# Side-chain replacements in a minibinder against an Actinomadura DUF3024 protein

The target was a DUF3024 domain-containing protein from Actinomadura.

Target sequence: MGQTSLIRYRVRRAVQHRYLEWRALRNRDIVMAHLDALVPPLERRGWRCVKTYEPDVVPVRVPLLRIYGADIAMTLCVLAVPYGLWSYYEAARGRDAWFCPCGDAEWAAETVDEFLRERSSTR

Its site combined strands, loops and one face of a helix, with aromatic rings alongside several acidic side chains.

The starting 68-residue minibinder: MSKEIKKLVKEFKELAEKDGASSEELFNILVERAQKVAAKNGGELSEADKNAVQLAFAQVMREIKAAQ

Binder helix 2 faced target Tyr83, Leu85, Trp98 and Pro101, while helix 3 ran from target Gly84 past Trp107 to Glu114. All structures and binding effects here were computed, and would need experiments to confirm them. Each round began from the best design so far, called the reference.

## The polar contacts of helices 2 and 3

Round 1 combined binder Glu32 to Leu, Lys50 to Leu, Leu55 to Tyr and Lys65 to His, which appeared highly detrimental to predicted binding. The original residues had supplied hydrogen bonds to target Tyr83 and the Gly84 backbone, contact with Asp104 and a salt bridge to Glu114. The variant could not be placed reliably on the target. Losing several polar partners was a plausible cause, but no single replacement could be blamed.

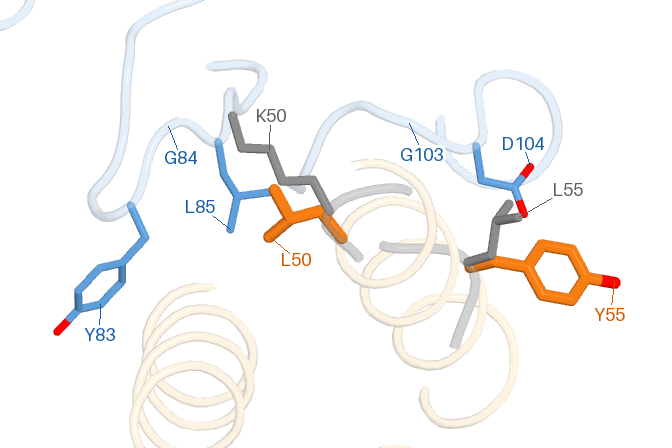
Lys50 to Leu and Leu55 to Tyr, overlaid on the earlier pose near target Gly84, Leu85 and Asp104, with old side chains gray, new ones orange and target residues blue. Only one of the repeated predictions is pictured each time, with dashes for its possible hydrogen bonds; the text counts only contacts that most of the models share.

In round 2, with binder Lys65 to Tyr, the modelled association was disfavored relative to the reference. Lysine had lain against target Glu114 and paired with its charge, whereas neutral tyrosine found no lasting contact. That suggested the salt bridge was useful.

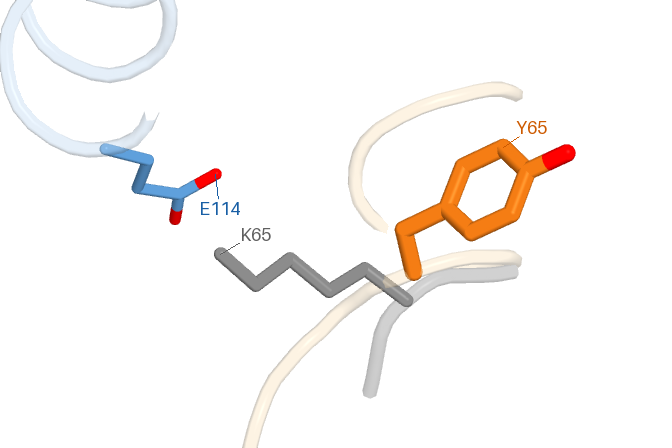
Lys65 to Tyr beside target Glu114.

Round 3 tried binder Gln35 to Met, and the prediction was worse. Both side chains rested on target Tyr83, but binder Lys50 lost its hydrogen bond to the target Gly84 backbone, so the cost may have been indirect.

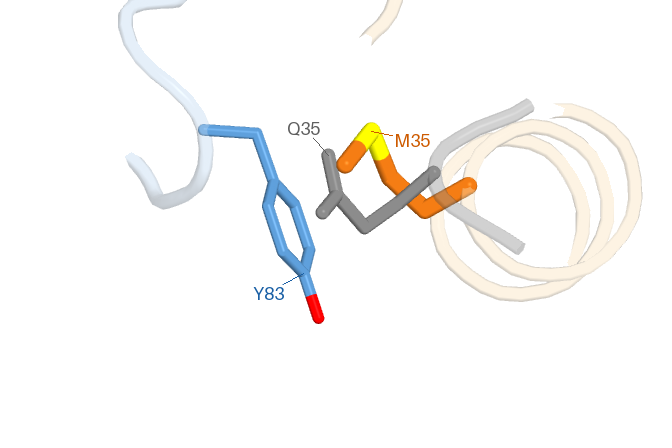
Gln35 to Met beside target Tyr83.

## Around target Pro101 and the tryptophans

In round 4, binder Gln54 to Phe was predicted to harm binding. Glutamine had touched target Leu85 and hydrogen-bonded to the Cys102 backbone. The ring instead met target Pro101, Gly103, Asp104 and Trp107, while binder Leu55 and Met61 lost their contacts. Its new packing apparently failed to repay what it displaced.

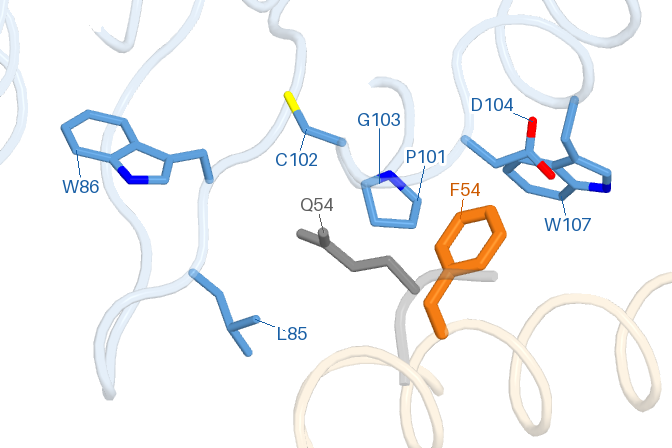
Gln54 to Phe among target Leu85, Pro101, Cys102 and Trp107.

With binder Phe27 to Tyr in round 5, the computed association was on par with the reference. Either ring lay against target Trp98 and Pro101. Binder Gln54 shifted from target Leu85 to Pro101 and Asp104, and binder Leu55 left Asp104. The hydroxyl offered no evident advantage, and phenylalanine stayed.

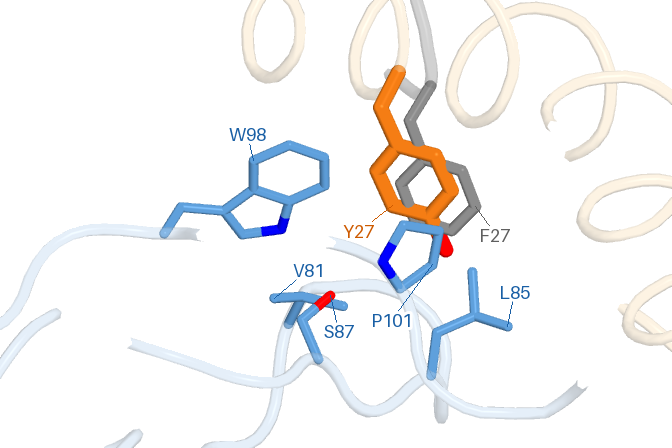
Phe27 to Tyr near target Trp98 and Pro101.

For round 6, binder Glu24 to Ile, the computed verdict was worse. Contact with target Trp98 persisted, but binder Glu32 lost its hydrogen bond to target Tyr83. A more hydrophobic neighbor for tryptophan was not automatically useful, although the contacts left the cause uncertain.

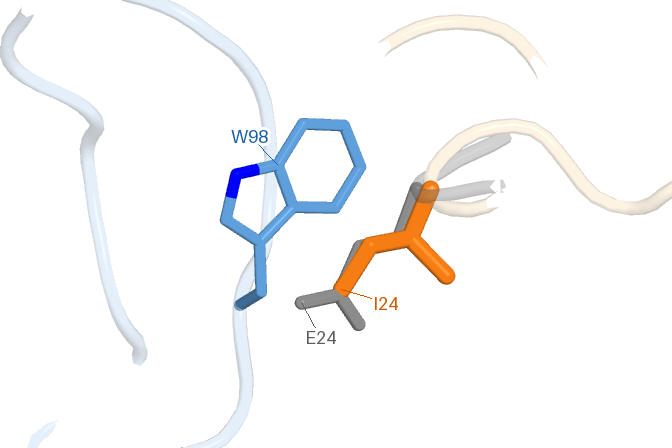
Glu24 to Ile beside target Trp98.

In round 7, binder Phe57 to Val appeared severely detrimental to modelled binding. Phenylalanine had spanned target Pro101 and Trp107, and the shorter valine held neither. The binder shifted, gaining contacts with target Pro82, Tyr89 and Pro101 through other residues, but losing its Val31 packing and Lys50 hydrogen bond. The large ring probably helped seat the whole interface.

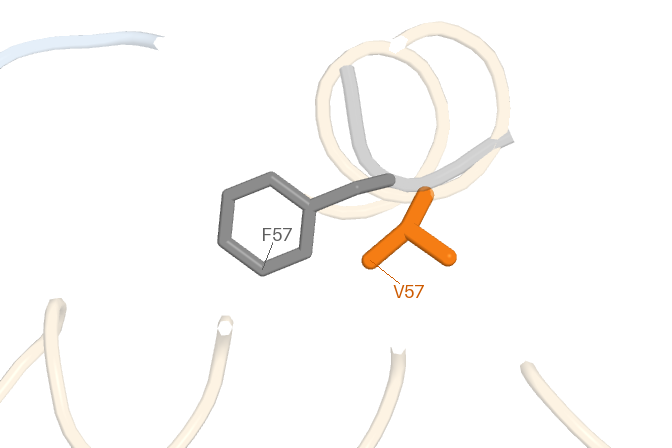
Phe57 to Val, with the old binder overlaid on the new pose.

## The target's acidic patch

Round 8 changed binder Arg62 to Ile, and the predicted association was less favorable than the reference's. Isoleucine preserved contact with target Trp107 but could not replace the salt bridge to Glu110. Arginine likely suited this spot because it offered both a long packing surface and a positive tip.

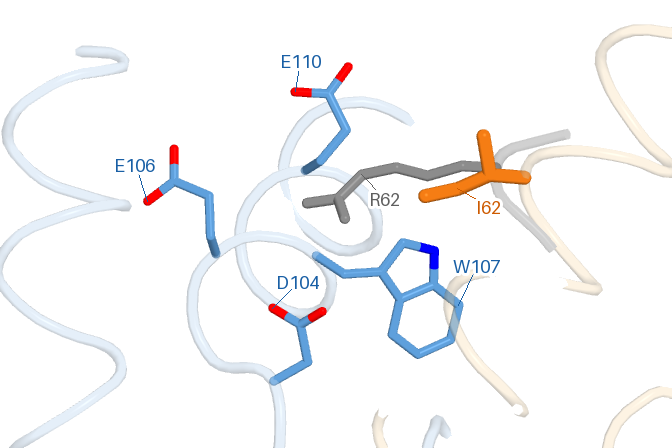
Arg62 to Ile near target Asp104, Trp107 and Glu110.

Round 9, binder Leu55 to Arg, made no real difference to the prediction. Leucine had touched target Asp104, but arginine formed no stable contact despite its complementary charge. Binder Glu32 also disengaged from target Tyr83. The starting design remained the reference.

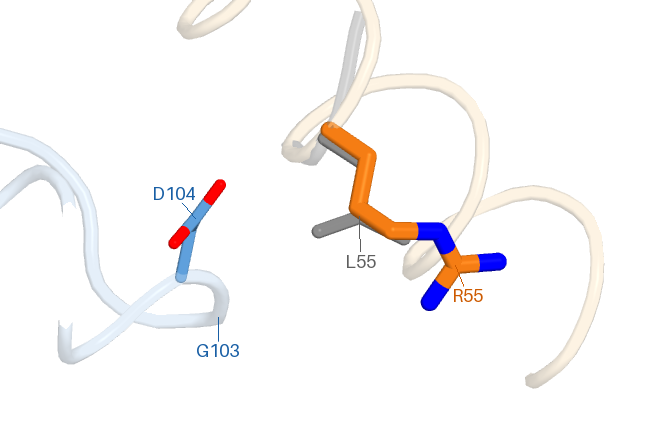
Leu55 to Arg near target Gly103 and Asp104.

## Helix 1 and the helix 2 face

In round 10, binder Val9 to Ile appeared beneficial to predicted binding and was carried forward. Neither residue at this helix 1 position engaged the target consistently, so contacts did not explain the gain. Better packing within the binder was one possibility.

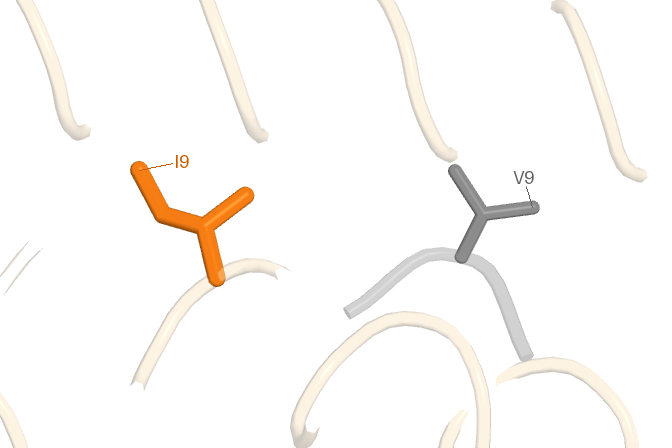
Val9 to Ile, with the old binder overlaid on the new pose.

For the binder carrying Ser23 to Lys in round 11, modelled association was favored over the reference. Serine had only grazed target Trp98. Lysine reached both Trp98 and Trp107 and hydrogen-bonded to the target Phe99 backbone. Its long hydrocarbon stem and terminal amine seemed well matched to aromatic surfaces beside an available backbone carbonyl, and it was kept.

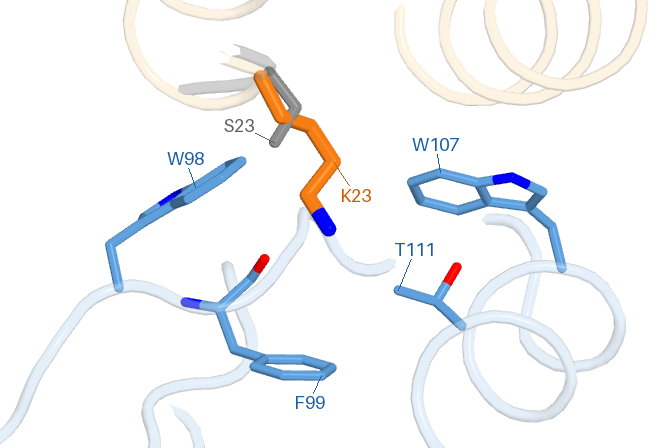
Ser23 to Lys among target Trp98, Phe99, Trp107 and Thr111.

Round 12 combined binder Leu8 to Val, Glu24 to Gln, Gln35 to Asn and Val60 to Ile, and the prediction was better. Positions 24 and 35 still met target Trp98 and Tyr83 respectively, while 8 and 60 had no regular target partner before or after. Binder Glu32 lost its hydrogen bond to Tyr83, suggesting that bond was dispensable. The contacts did not account for the gain, and all four replacements entered the reference without individual credit.

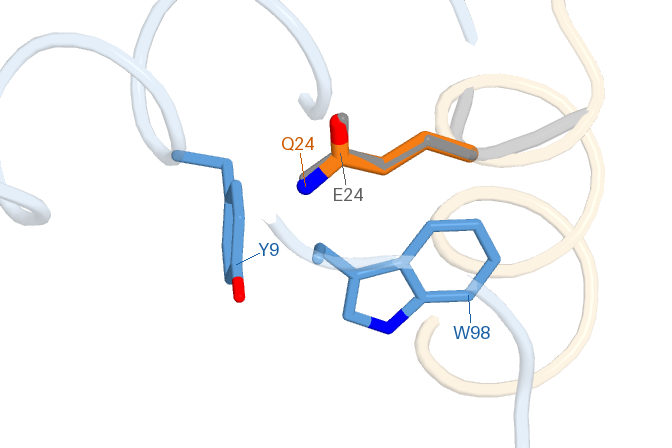
Glu24 to Gln near target Tyr9 and Trp98, with the old binder overlaid on the new pose.

In round 13, binder Glu25 to Ser appeared inconsequential for computed binding and was not kept. Neither side chain held a target contact, consistent with a position outside the working interface.

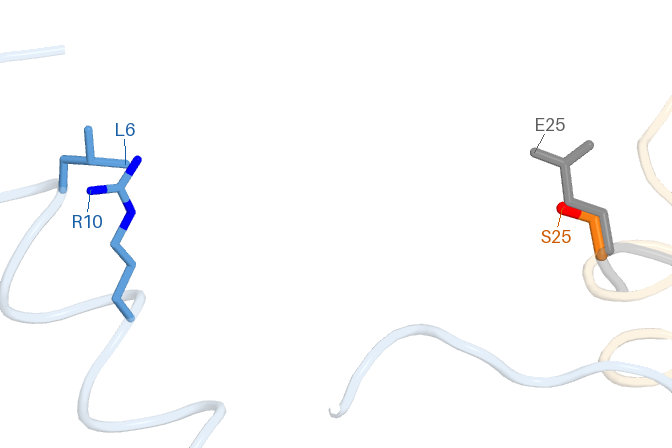
Glu25 to Ser with target Leu6 and Arg10.

With binder Glu32 to Gln in round 14, predicted association roughly matched the reference. Glutamate had only brushed target Tyr83, and the neutral amide settled against it more fully. That extra contact seemed to add little, so glutamate stayed.

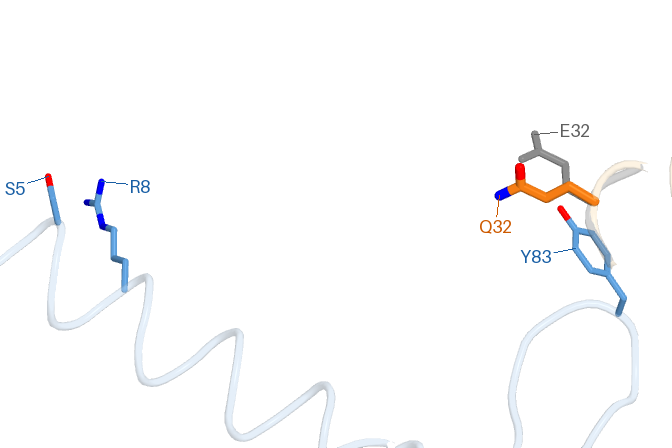
Glu32 to Gln with target Ser5, Arg8 and Tyr83.

## The surface between target Leu85 and Trp98

Round 15 brought binder Asp19 to Gln, Phe27 to Trp, Val31 to Met and Arg33 to Gln, with a computed verdict of no difference. Trp27 added target Leu85 to the old ring's partners, and Met31 retained its packing while adding a hydrogen bond from its backbone to target Tyr83. Binder Asn35 and Ala38 also gained interactions with Tyr83, and Lys23 reached target Thr111. Binder positions 19 and 33 remained unengaged. A busier interface did not yield a better prediction, and the set was dropped.

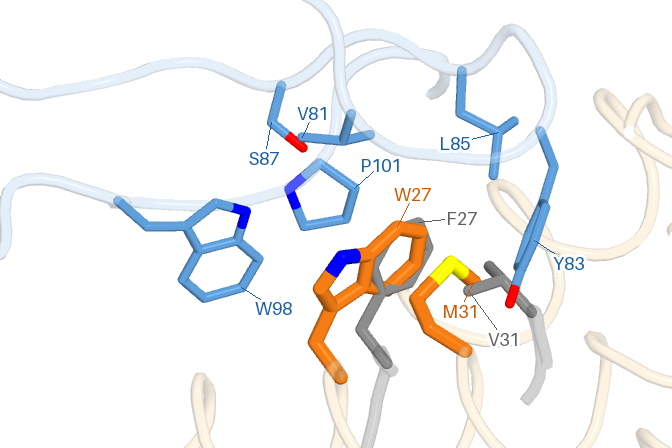
Phe27 to Trp and Val31 to Met near target Tyr83, Leu85, Trp98 and Pro101.

In round 16, binder Lys23 to Gly, Phe27 to Tyr, Ala58 to Ser and Lys65 to Glu were together predicted to be very damaging to binding. Glycine gave up lysine's contacts and only skimmed target Trp98, while Glu65 put a negative charge beside target Glu114 where a salt bridge had been. Both were plausible causes, though neither was isolated. Tyr27 kept the ring contacts, and new hydrogen bonds from binder Ser58 to target Asp104 and from binder Gln54 to the target backbone did not rescue the set.

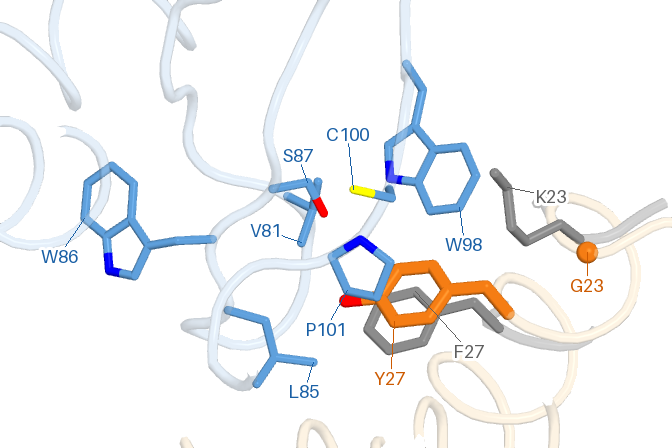
Phe27 to Tyr and Lys23 to Gly near target Leu85, Trp98 and Pro101.

Round 17 tested binder Phe27 to Tyr alone, and modelled association was disfavored relative to the reference. The ring still met target Trp98 and Pro101, and binder Gln54 gained a hydrogen bond to the target Cys102 backbone, so the contacts offered no clear explanation. The same replacement had been neutral in round 5, suggesting that its effect depended on the surrounding sequence.

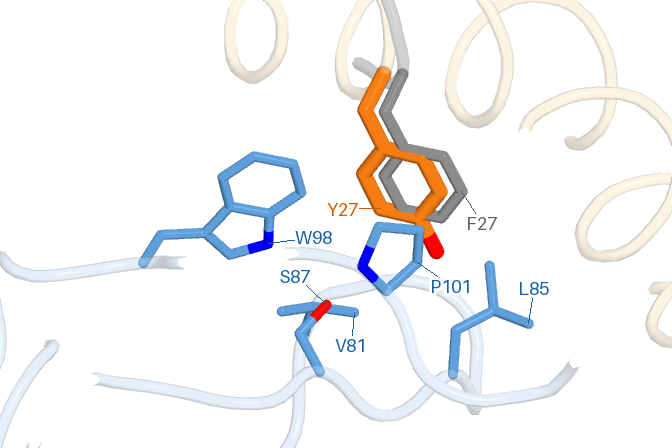
Phe27 to Tyr among target Leu85, Ser87, Trp98 and Pro101.

## The interface as a whole

The best design was the reference from round 12, predicted to be far better than the start and to have a confidently placed interface. It carried Leu8 to Val, Val9 to Ile, Ser23 to Lys, Glu24 to Gln, Gln35 to Asn and Val60 to Ile.

Final sequence: MSKEIKKVIKEFKELAEKDGASKQELFNILVERANKVAAKNGGELSEADKNAVQLAFAQIMREIKAAQ

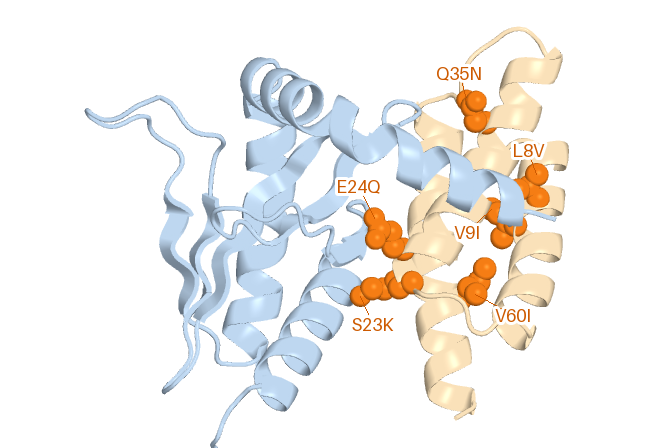
The final complex, with the target pale blue, the binder pale orange and side chains that differ from the start as orange spheres.

The predictions favored an aromatic center, with binder Phe57 against target Pro101 and Trp107, and binder Phe27 against Trp98 and Pro101. Around it they favored long polar side chains: binder Lys23 reaching both tryptophans and the target Phe99 backbone, and Arg62 and Lys65 pairing with target Glu110 and Glu114. The best model also kept binder Lys50 at the target Gly84 backbone, Gln54 by Leu85, and Val31 and Asn35 on Tyr83. Away from the interface, isoleucine was preferred to valine at binder position 9.

The predictions argued against shrinking binder Phe57, removing the positive charge at 62 or 65, or adding a hydroxyl to Phe27 in the final sequence. They also disfavored the hydrophobic replacements tried at 24, 35 and 54, even though each sat against an aromatic ring of the target.